Engineer: How does an antibody grip a helix-and-strand surface where greasy side chains lie among serines and acids that are costly to take out of water? The target is a UPF0033 domain-containing protein from Alphaproteobacteria.

Target: MKNKNSEPKYFLDITKEVCPITFVRVRLQIEKMSPNEILEVLLQGEEPMSSILSSVEELGHTILSVDLDPPSDKVSPPIYRALIKSQAKGKDN

Starting antibody Fv: VH: QVQLQQSGPELVKPGASVKISCKASGYYFKLFHMSWVKQRPGEGPEWIGRILPFNGVTSSTGKFKDKATLTADKSSNTAYIHLSSLTSEDSAVYFCARFSRYIPFEYWGQGTTLTVSS VL: DIQMTQSPASLSASVGEAVTITCRLSENVNNYLAWYQQKQGKSPQLLVYRASNLAEGVPSRFSGSGSGTQFSLKINSLQPEDFGTYYCQHYYDVPLTFGGGTKLEIK

The two are predicted to dock like this:
């Protein structure tokens, strides 16, 4: 884990969105990414973030981390930051 | 309020195994990494590894790869560290600490003293 | 693993003095550097995160500075409750590592 190639290349702030638009935005962004590229996503609320992460894993991608975004001021519900690594495969069989 | 409550002290013999628990409350357990930290008397803290309770994914130092196994039970909001093949070098205080990349170890458990004695 | 060298290893100072503790790292961690205070028999307590931000409830006499590979913790106007051991810690990448500590004794 000493290699610093885990830095996110893409950023998506969907804190102003609600389901199902949140997942649609995340999926569309990931579909444009190459394998092993990393997407940083901001999303408000524990249950919406948990739902998105479950859906992303079902599509075969890897959740690298989840963090609180603003730690010192209490935003309710909190904003979470997730790092998602794309595992999308090419068109090959 | 965020609280991390660890299981009590352990006195065990060499070669045994032990499981230390860390029960979390006051936050959404499954979305935060939980780290474990070892501290021997008179020494600085040493990071063992972490687990994301959401999916059970772990990272650890190579030193602890065959020594420590991290697990989490989302239904009881409890993280665990399992230490195997204990020796006197494993005698230490073990802490759980909630990790965030923005504010790293803001909340710590009270520590669990492990004594390995023949 | 990112190696951390913390200095001094021990320090004695009088109440009211200013002290500075330094942390040098083998690799660039940007500003992902934290400082902790630990009283004997207790868990570490976070003082500074992201190199220079004070944690909630930490007195303003504490300050952190630095970036990259060299960081400092300064305590202005040392108070009796400031004795203990101080640790730096990076959280840029796994594995996370801590400095060896600075034991601060108040004269």
């Amino acid at each position: 884990m000493k290699n610093k190639n885990s830095e996110p290349k893409y950023f998506l702030d969907i804190t102003k969105e609600v389901c199902p638009i949140t997942f649609v935005r995340v999926r569309l962004q990931i579909e444009k990414m190459s394998p092993n590229e990393i997407l940083e996503v901001l999303l408000q609320g524990e249950e919406p973030m948990s739902s998105i992460l479950s859906s992303v894993e079902e599509l075969g991608h890897t959740i690298l981390s989840v963090d609180l975004d603003p730690p010192s001021d209490k935003v309710s519900p909190p904003i979470y930051r997730a790092l998602i690594k794309s595992q999308a495969k090419g068109k090959d069989n | 309020q965020v609280q991390l409550q660890q299981s009590g002290p352990e006195l065990v013999k060499p070669g045994a195994s032990v499981k230390i628990s860390c029960k979390a409350s006051g936050y959404y357990f499954k979305l935060f990494h939980m780290s474990w930290v070892k501290q021997r008397p008179g020494e600085g803290p040493e990071w063992i590894g972490r687990i994301l309770p959401f999916n059970g994914v772990t990272s650890s130092t190579g030193k602890f790869k065959d020594k420590a196994t991290l697990t989490a039970d989302k239904s009881s909001n409890t993280a665990y560290i399992h230490l195997s093949s204990l020796t006197s070098e494993d005698s230490a205080v073990y802490f759980c600490a909630r990790f965030s990349r923005y504010i790293p170890f803001e909340y710590w458990g009270q520590g669990t003293t492990l004594t390995v004695s023949s | 693993d990112i190696q951390m060298t913390q200095s001094p290893a021990s320090l004695s100072a009088s109440v009211g003095e200013a002290v500075t503790i330094t942390c040098r790292l083998s690799e660039n961690v940007n500003n992902y550097l934290a400082w902790y205070q630990q009283k004997q028999g207790k868990s570490p307590q976070l003082l500074v995160y992201r190199a220079s931000n004070l944690a909630e409830g930490v007195p303003s006499r504490f300050s952190g500075s630095g970036s990259g590979t060299q960081f400092s913790l300064k305590i202005n106007s040392l108070q009796p409750e400031d004795f203990g051991t101080y640790y730096c810690q990076h959280y840029y990448d796994v594995p996370l590592t801590f400095g060896g500590g600075t034991k601060l004794e108040i004269k």

Analyst: All structures and binding effects here are computed, not measured. Numbering runs sequentially along each chain.

Engineer: What does heavy-chain Y28K+L31Y do?

Analyst: Both original residues touch target E46, and the leucine also meets V66 and Y80. Predicted binding is reduced. No reliable pose emerges to explain why, and the start remains the current lead.

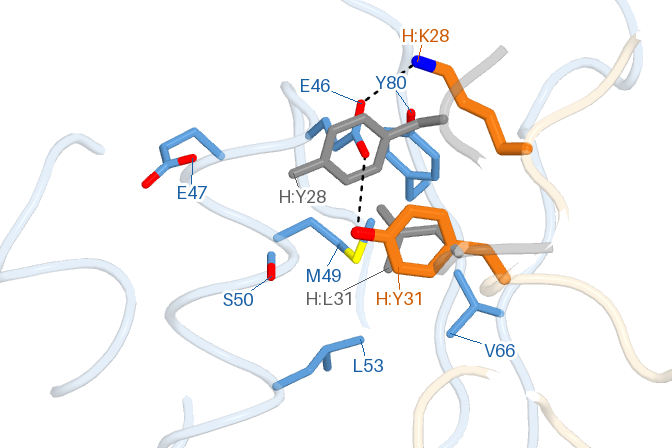
Heavy-chain Y28K+L31Y near target E46, V66 and Y80, with old side chains gray, new ones orange and target residues blue. Here and below, any dashes link polar atoms that lie close in one sampled model; the description keeps to bonds found in a majority of the models.

Engineer: And heavy-chain H33N+F54Q+Y102W?

Analyst: The histidine touches target S65, the phenylalanine helical S50, L53 and S54, and the tyrosine P71. Computed binding goes down sharply. The placement is uncertain, so no single mutation takes the blame.

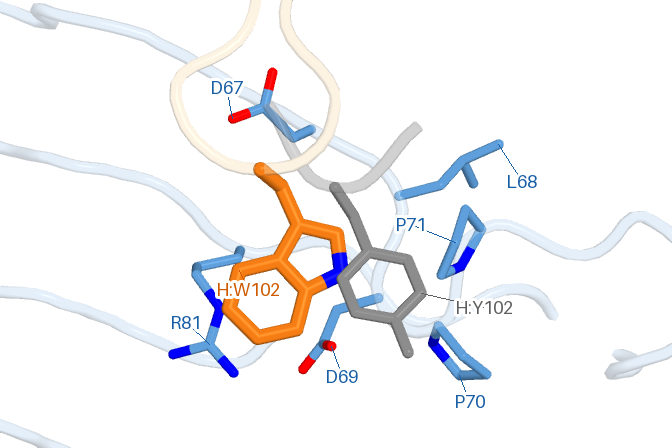
Heavy-chain Y102W near target D67, P71 and R81.

Engineer: What about heavy-chain F54L + light-chain E27K?

Analyst: The phenylalanine lies on that target helix, while the glutamate grazes target K2. This is a much poorer predicted binder, with no dependable structure to interpret.

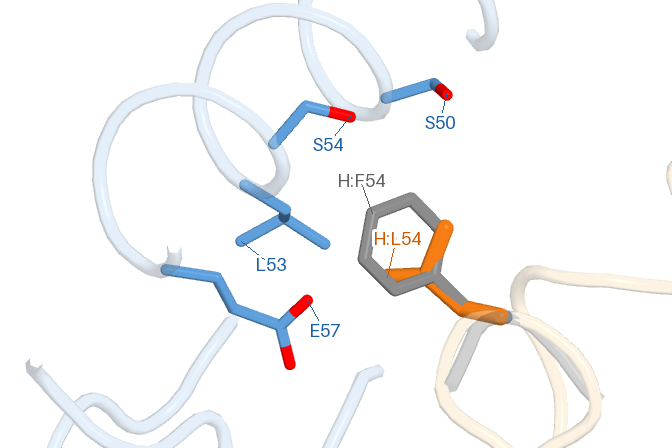
Heavy-chain F54L overlaid on the earlier pose, near target S50, L53 and S54.

Engineer: And heavy-chain L31I+N55L?

Analyst: The leucine contacts target E46, V66 and Y80, and the asparagine hydrogen-bonds to E57. Predicted affinity is much higher, making this the current lead. In a shifted pose, isoleucine nestles among target M49, V66, D67, L68 and Y80, and the new leucine covers L53 and S54. Heavy-chain K30 gains a salt bridge to target E46. Better hydrophobic fit probably helps, though neither mutation is isolated.

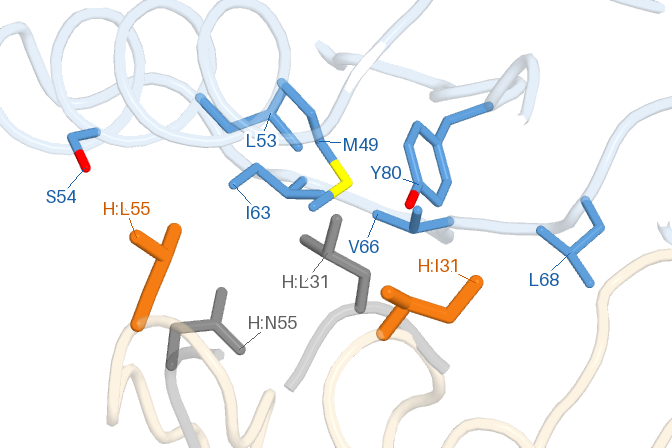
Heavy-chain L31I+N55L near target M49, L53, V66 and Y80.

Engineer: From there, heavy-chain F32I+R101M?

Analyst: The phenylalanine touches target D67; the arginine meets S65 and L83 and makes a backbone hydrogen bond to D67. Predicted binding is essentially unchanged, so neither mutation is kept. Isoleucine skims target V66, while methionine lies along L64, S65 and L83, suggesting it can replace arginine's hydrocarbon stem.

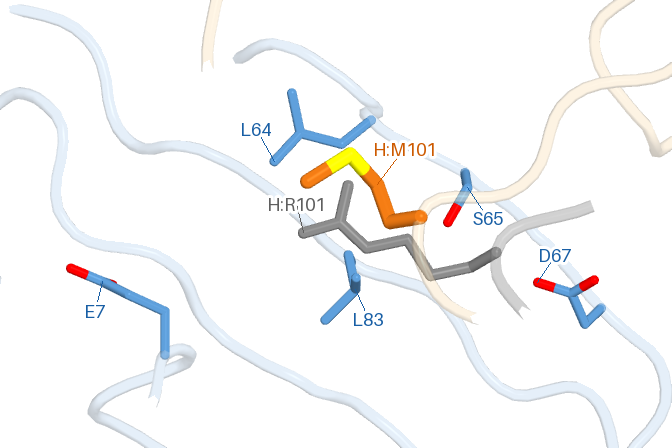
Heavy-chain R101M near target L64, S65 and L83.

Engineer: How about heavy-chain H33S+L52Q?

Analyst: Both originals contact target I63, with histidine also on S65 and leucine on V66. The pair is predicted to destabilize the complex greatly. No pose is trustworthy, but smaller or more polar replacements may cover this strand poorly.

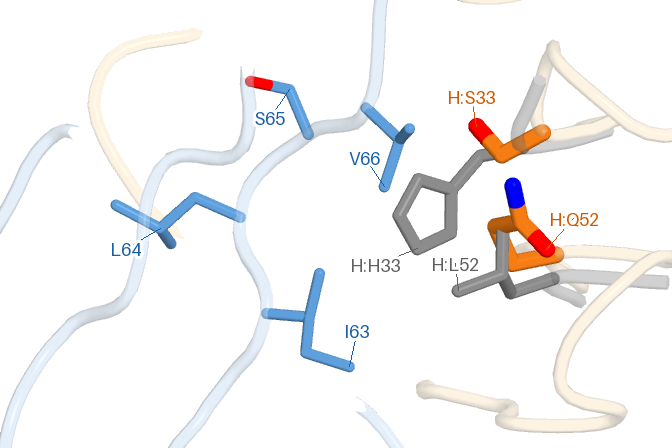
Heavy-chain H33S+L52Q overlaid on the earlier pose, near target I63, S65 and V66.

Engineer: And heavy-chain F99W+Y102L?

Analyst: The phenylalanine brushes target L64 and S65. The tyrosine rests on target D67 and P71 and hydrogen-bonds to D69 and R81. Computed binding goes far down. Tryptophan meets target S65, and leucine keeps only D67. Crowding by tryptophan or loss of the tyrosine's aromatic ring could be responsible.

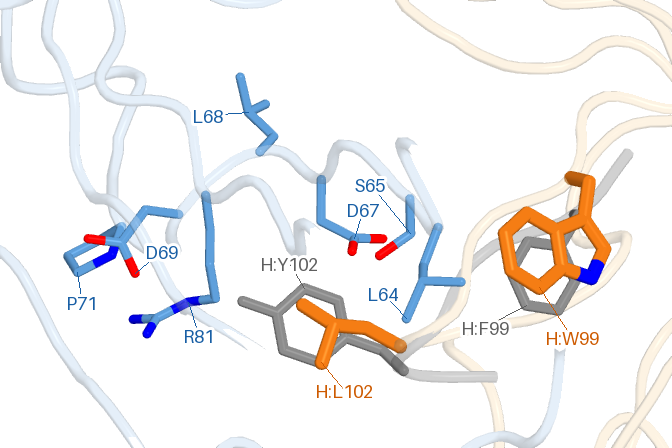
Heavy-chain F99W+Y102L near target S65, D67 and R81.

Engineer: What of heavy-chain L55N + light-chain N30G?

Analyst: The leucine covers target L53 and S54, while the asparagine just reaches S6. Predicted affinity is much lower. The pose is unresolved, but removing leucine's hydrophobic cover from the helix is a plausible cause.

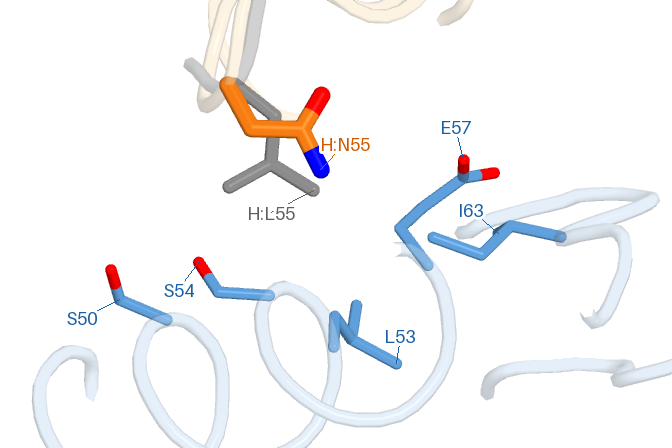
Heavy-chain L55N overlaid on the earlier pose, near target L53 and S54.

Engineer: And heavy-chain S100H+Y102M?

Analyst: The serine hydrogen-bonds to target D67, and the tyrosine engages D67, D69, P71 and R81. Predicted binding is greatly reduced. Histidine keeps the serine's bond, but methionine finds no lasting contact. The pose shifts and heavy-chain I31 loses target M49 and L68, so the disruption may spread between loops.

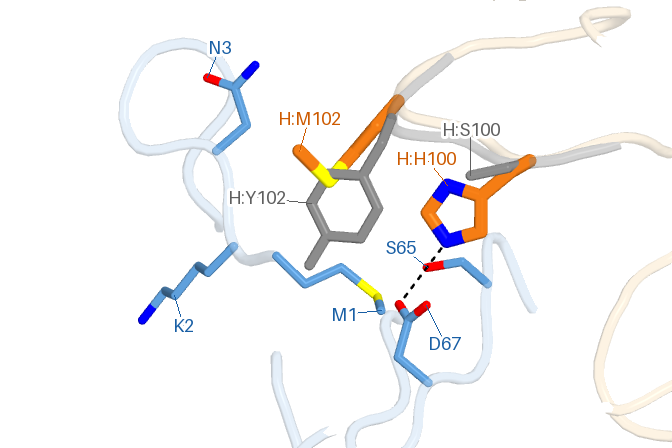
Heavy-chain S100H+Y102M near target S65 and D67, with the old binder overlaid on the new pose.

Engineer: How does heavy-chain F54Y+R101H + light-chain N30T fare?

Analyst: The phenylalanine touches target M49, S50 and L53, the arginine S65, D67 and L83, and the asparagine faintly S6. It is a far poorer predicted binder. The antibody sits differently, with tyrosine on target I63, S65 and V66, histidine on E46, V75 and P78, and threonine free. The combination apparently disfavors the previous orientation.

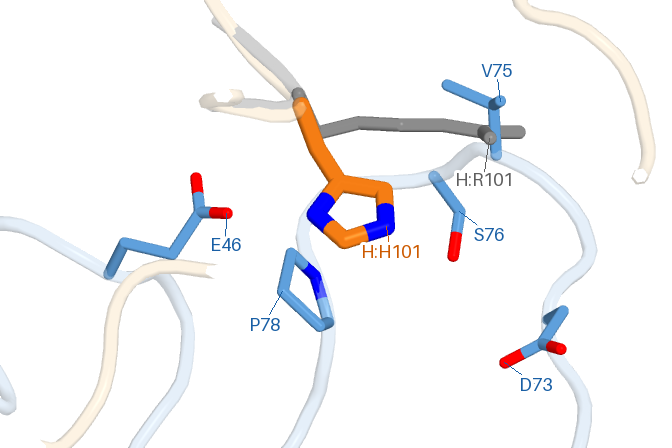
Heavy-chain R101H near target E46, V75 and P78, with the old binder overlaid on the new pose.

Engineer: And heavy-chain F54I+L55Y?

Analyst: Together the originals cover target M49, S50, L53 and S54. Computed binding goes down steeply. Without a credible pose, a shape mismatch against the helix is only a guess.

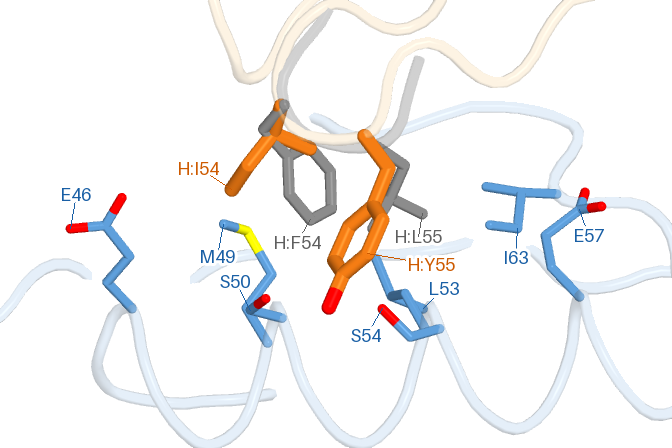
Heavy-chain F54I+L55Y overlaid on the earlier pose, near target M49, L53 and S54.

Engineer: What about heavy-chain Y28F+Y102W?

Analyst: The first tyrosine touches target Y80, the second D67, D69, P71 and R81. Predicted binding is about the same, and the current lead stands. Phenylalanine meets target L68 and D73, while tryptophan only grazes D67, so the second tyrosine's hydrogen bonds appear dispensable here.

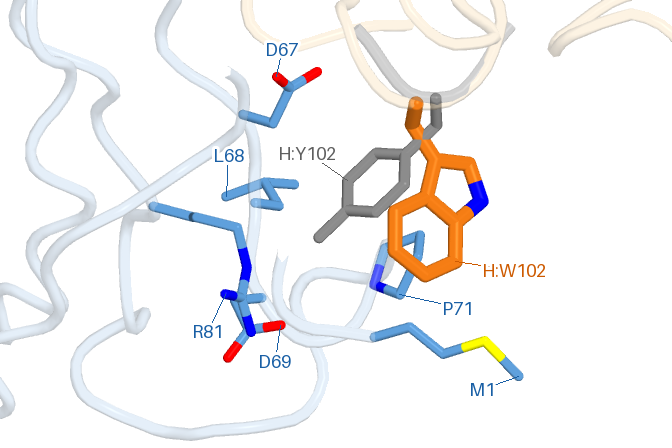
Heavy-chain Y102W near target D67, D69 and R81.

Engineer: And heavy-chain F54L + light-chain N30G?

Analyst: The phenylalanine sits against target M49, S50 and L53, and the asparagine brushes S6. Predicted binding is improved, and this becomes the current lead. Leucine settles on target E46 and S50, perhaps fitting the helix better, while glycine still hardly reaches S6. Both mutations appear in poorer designs earlier, so their context seems to matter.

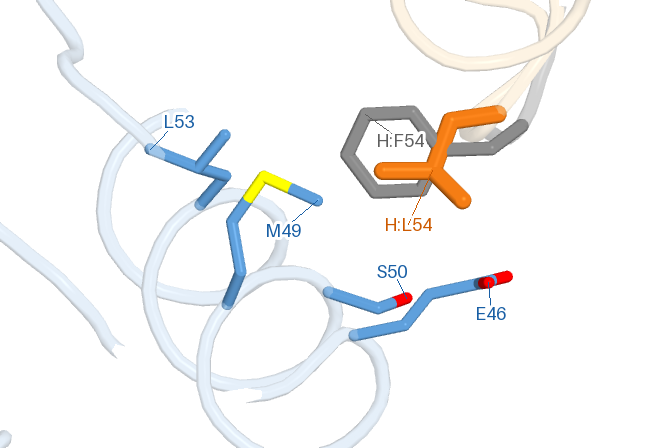
Heavy-chain F54L near target E46, M49 and S50.

Engineer: Then heavy-chain L54F+V57L+F99L?

Analyst: The leucine contacts target E46 and S50, the valine E57, and the phenylalanine S65. Predicted affinity is far lower. No clear pose emerges; restoring the ring beside the helix may contribute, but the effects cannot be separated.

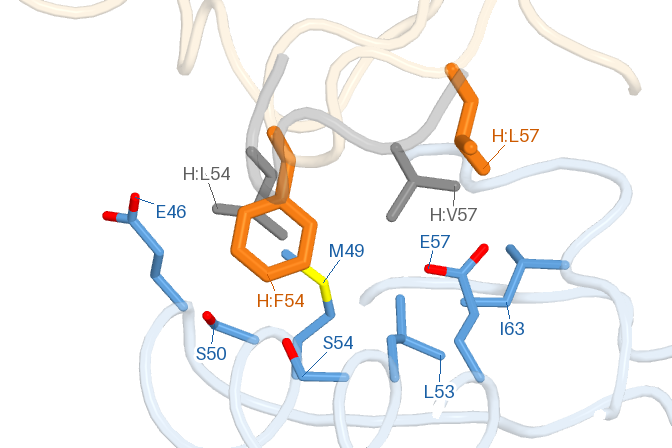
Heavy-chain L54F+V57L near target E46, S50 and E57.

Engineer: And heavy-chain F32Q+V57N?

Analyst: The originals lean on target D67 and E57, respectively. Computed binding holds about level, so neither is retained. Each new amide hydrogen-bonds to the corresponding acid, perhaps only repaying the cost of shedding water.

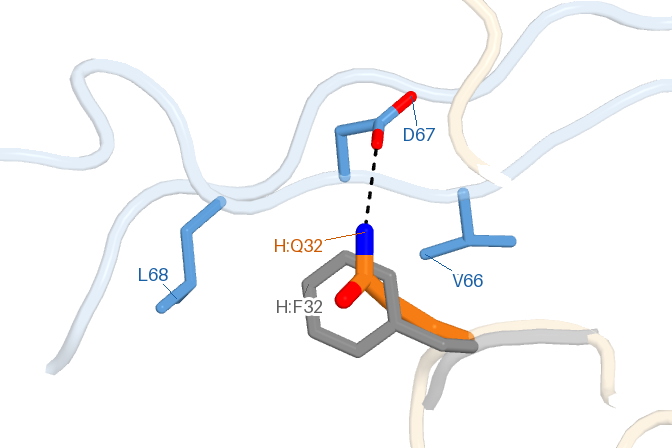
Heavy-chain F32Q near target V66, D67 and L68.

Engineer: What does heavy-chain H33F+V57S + light-chain Y92D do?

Analyst: The histidine touches target I63 and S65, the valine E57, and the tyrosine I38. The trio is predicted to stabilize the complex and joins the current lead. Phenylalanine spans target I63, L64 and S65, and serine hydrogen-bonds to E57. Aspartate forms a salt bridge with target K4 and a hydrogen bond with S6. Broader strand coverage and polar pairing may both help.

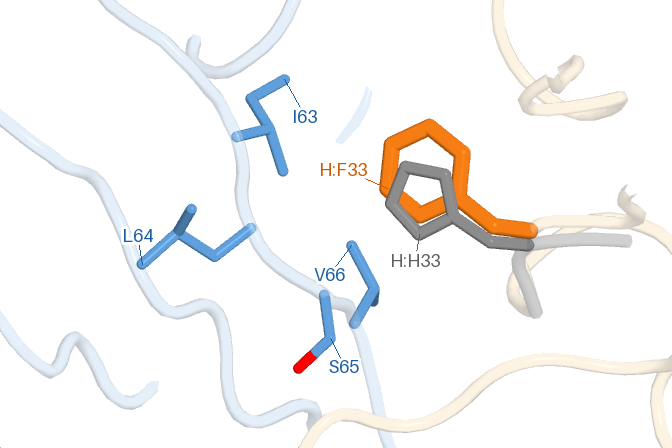
Heavy-chain H33F near target I63, L64 and S65.

Engineer: And heavy-chain L54E+S100H?

Analyst: The leucine contacts target E46, M49 and S50, and the serine bonds to D67. Computed binding goes down. Histidine preserves that bond. Glutamate hydrogen-bonds to target S50 but brings negative charge beside E46, so repulsion is a likely cost.

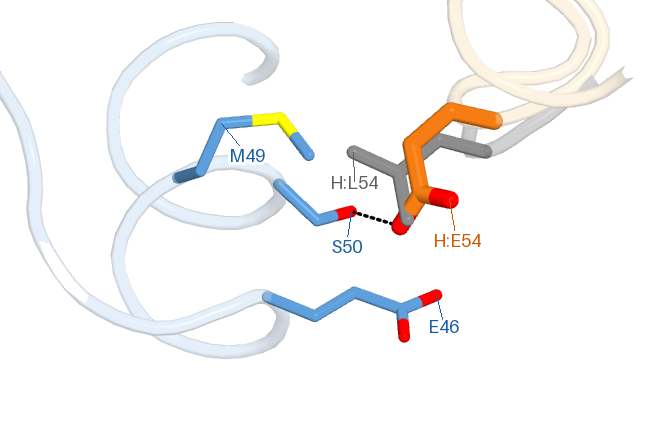
Heavy-chain L54E near target E46, M49 and S50.

Engineer: How about heavy-chain Y28T+I31V + light-chain N31G?

Analyst: The tyrosine touches target L68 and P78, the isoleucine fills the patch around V66, and the asparagine has no persistent partner. Predicted binding is essentially unchanged, and the current lead stays. Threonine skims target L68 and glycine remains free. Valine keeps target V66, D67 and Y80, which may suffice.

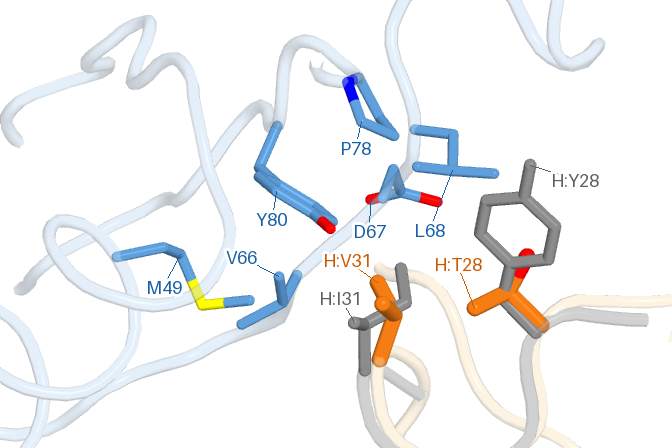
Heavy-chain Y28T+I31V near target V66, L68 and Y80.

Engineer: Which design is best overall?

Analyst: It carries heavy-chain L31I+H33F+F54L+N55L+V57S and light-chain N30G+Y92D. Its interface is confidently modelled, and its predicted affinity is far higher than the start's.

Final sequence: VH: QVQLQQSGPELVKPGASVKISCKASGYYFKIFFMSWVKQRPGEGPEWIGRILPLLGSTSSTGKFKDKATLTADKSSNTAYIHLSSLTSEDSAVYFCARFSRYIPFEYWGQGTTLTVSS VL: DIQMTQSPASLSASVGEAVTITCRLSENVGNYLAWYQQKQGKSPQLLVYRASNLAEGVPSRFSGSGSGTQFSLKINSLQPEDFGTYYCQHYDDVPLTFGGGTKLEIK

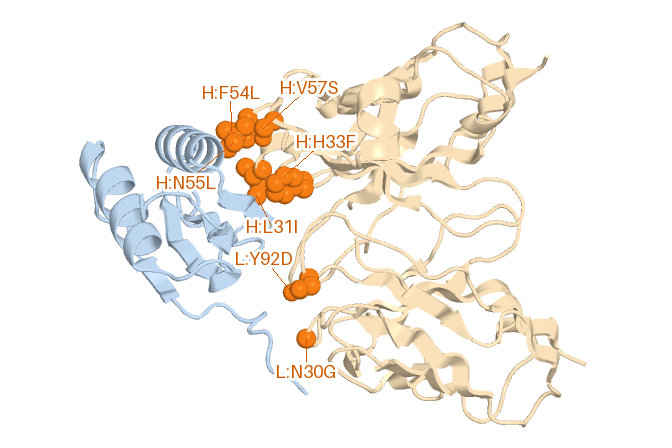
The final complex, with target pale blue, binder pale orange and changed side chains as orange spheres.

Engineer: What does this target want from a binder?

Analyst: The predictions favor a hydrophobic center with polar edges, though grouped mutations leave individual preferences inferred. On the heavy chain, they favor isoleucine or valine at 31 against target V66 and Y80, phenylalanine at 33 over the strand, and leucines at 54 and 55 on the helix. Heavy-chain 101 suits a long arginine or methionine, and 102 an aromatic ring.

Around these, heavy-chain K30, S57 and S100 pair with target E46, E57 and D67, while light-chain R50, D92 and D93 pair with target E7, K4 and K85.

The predictions argue against an acid facing target E46, polar replacements for the heavy-chain leucines at 52, 54 and 55, and extra bulk at heavy-chain 99 or 100. An added hydrogen bond alone does not assure better predicted binding.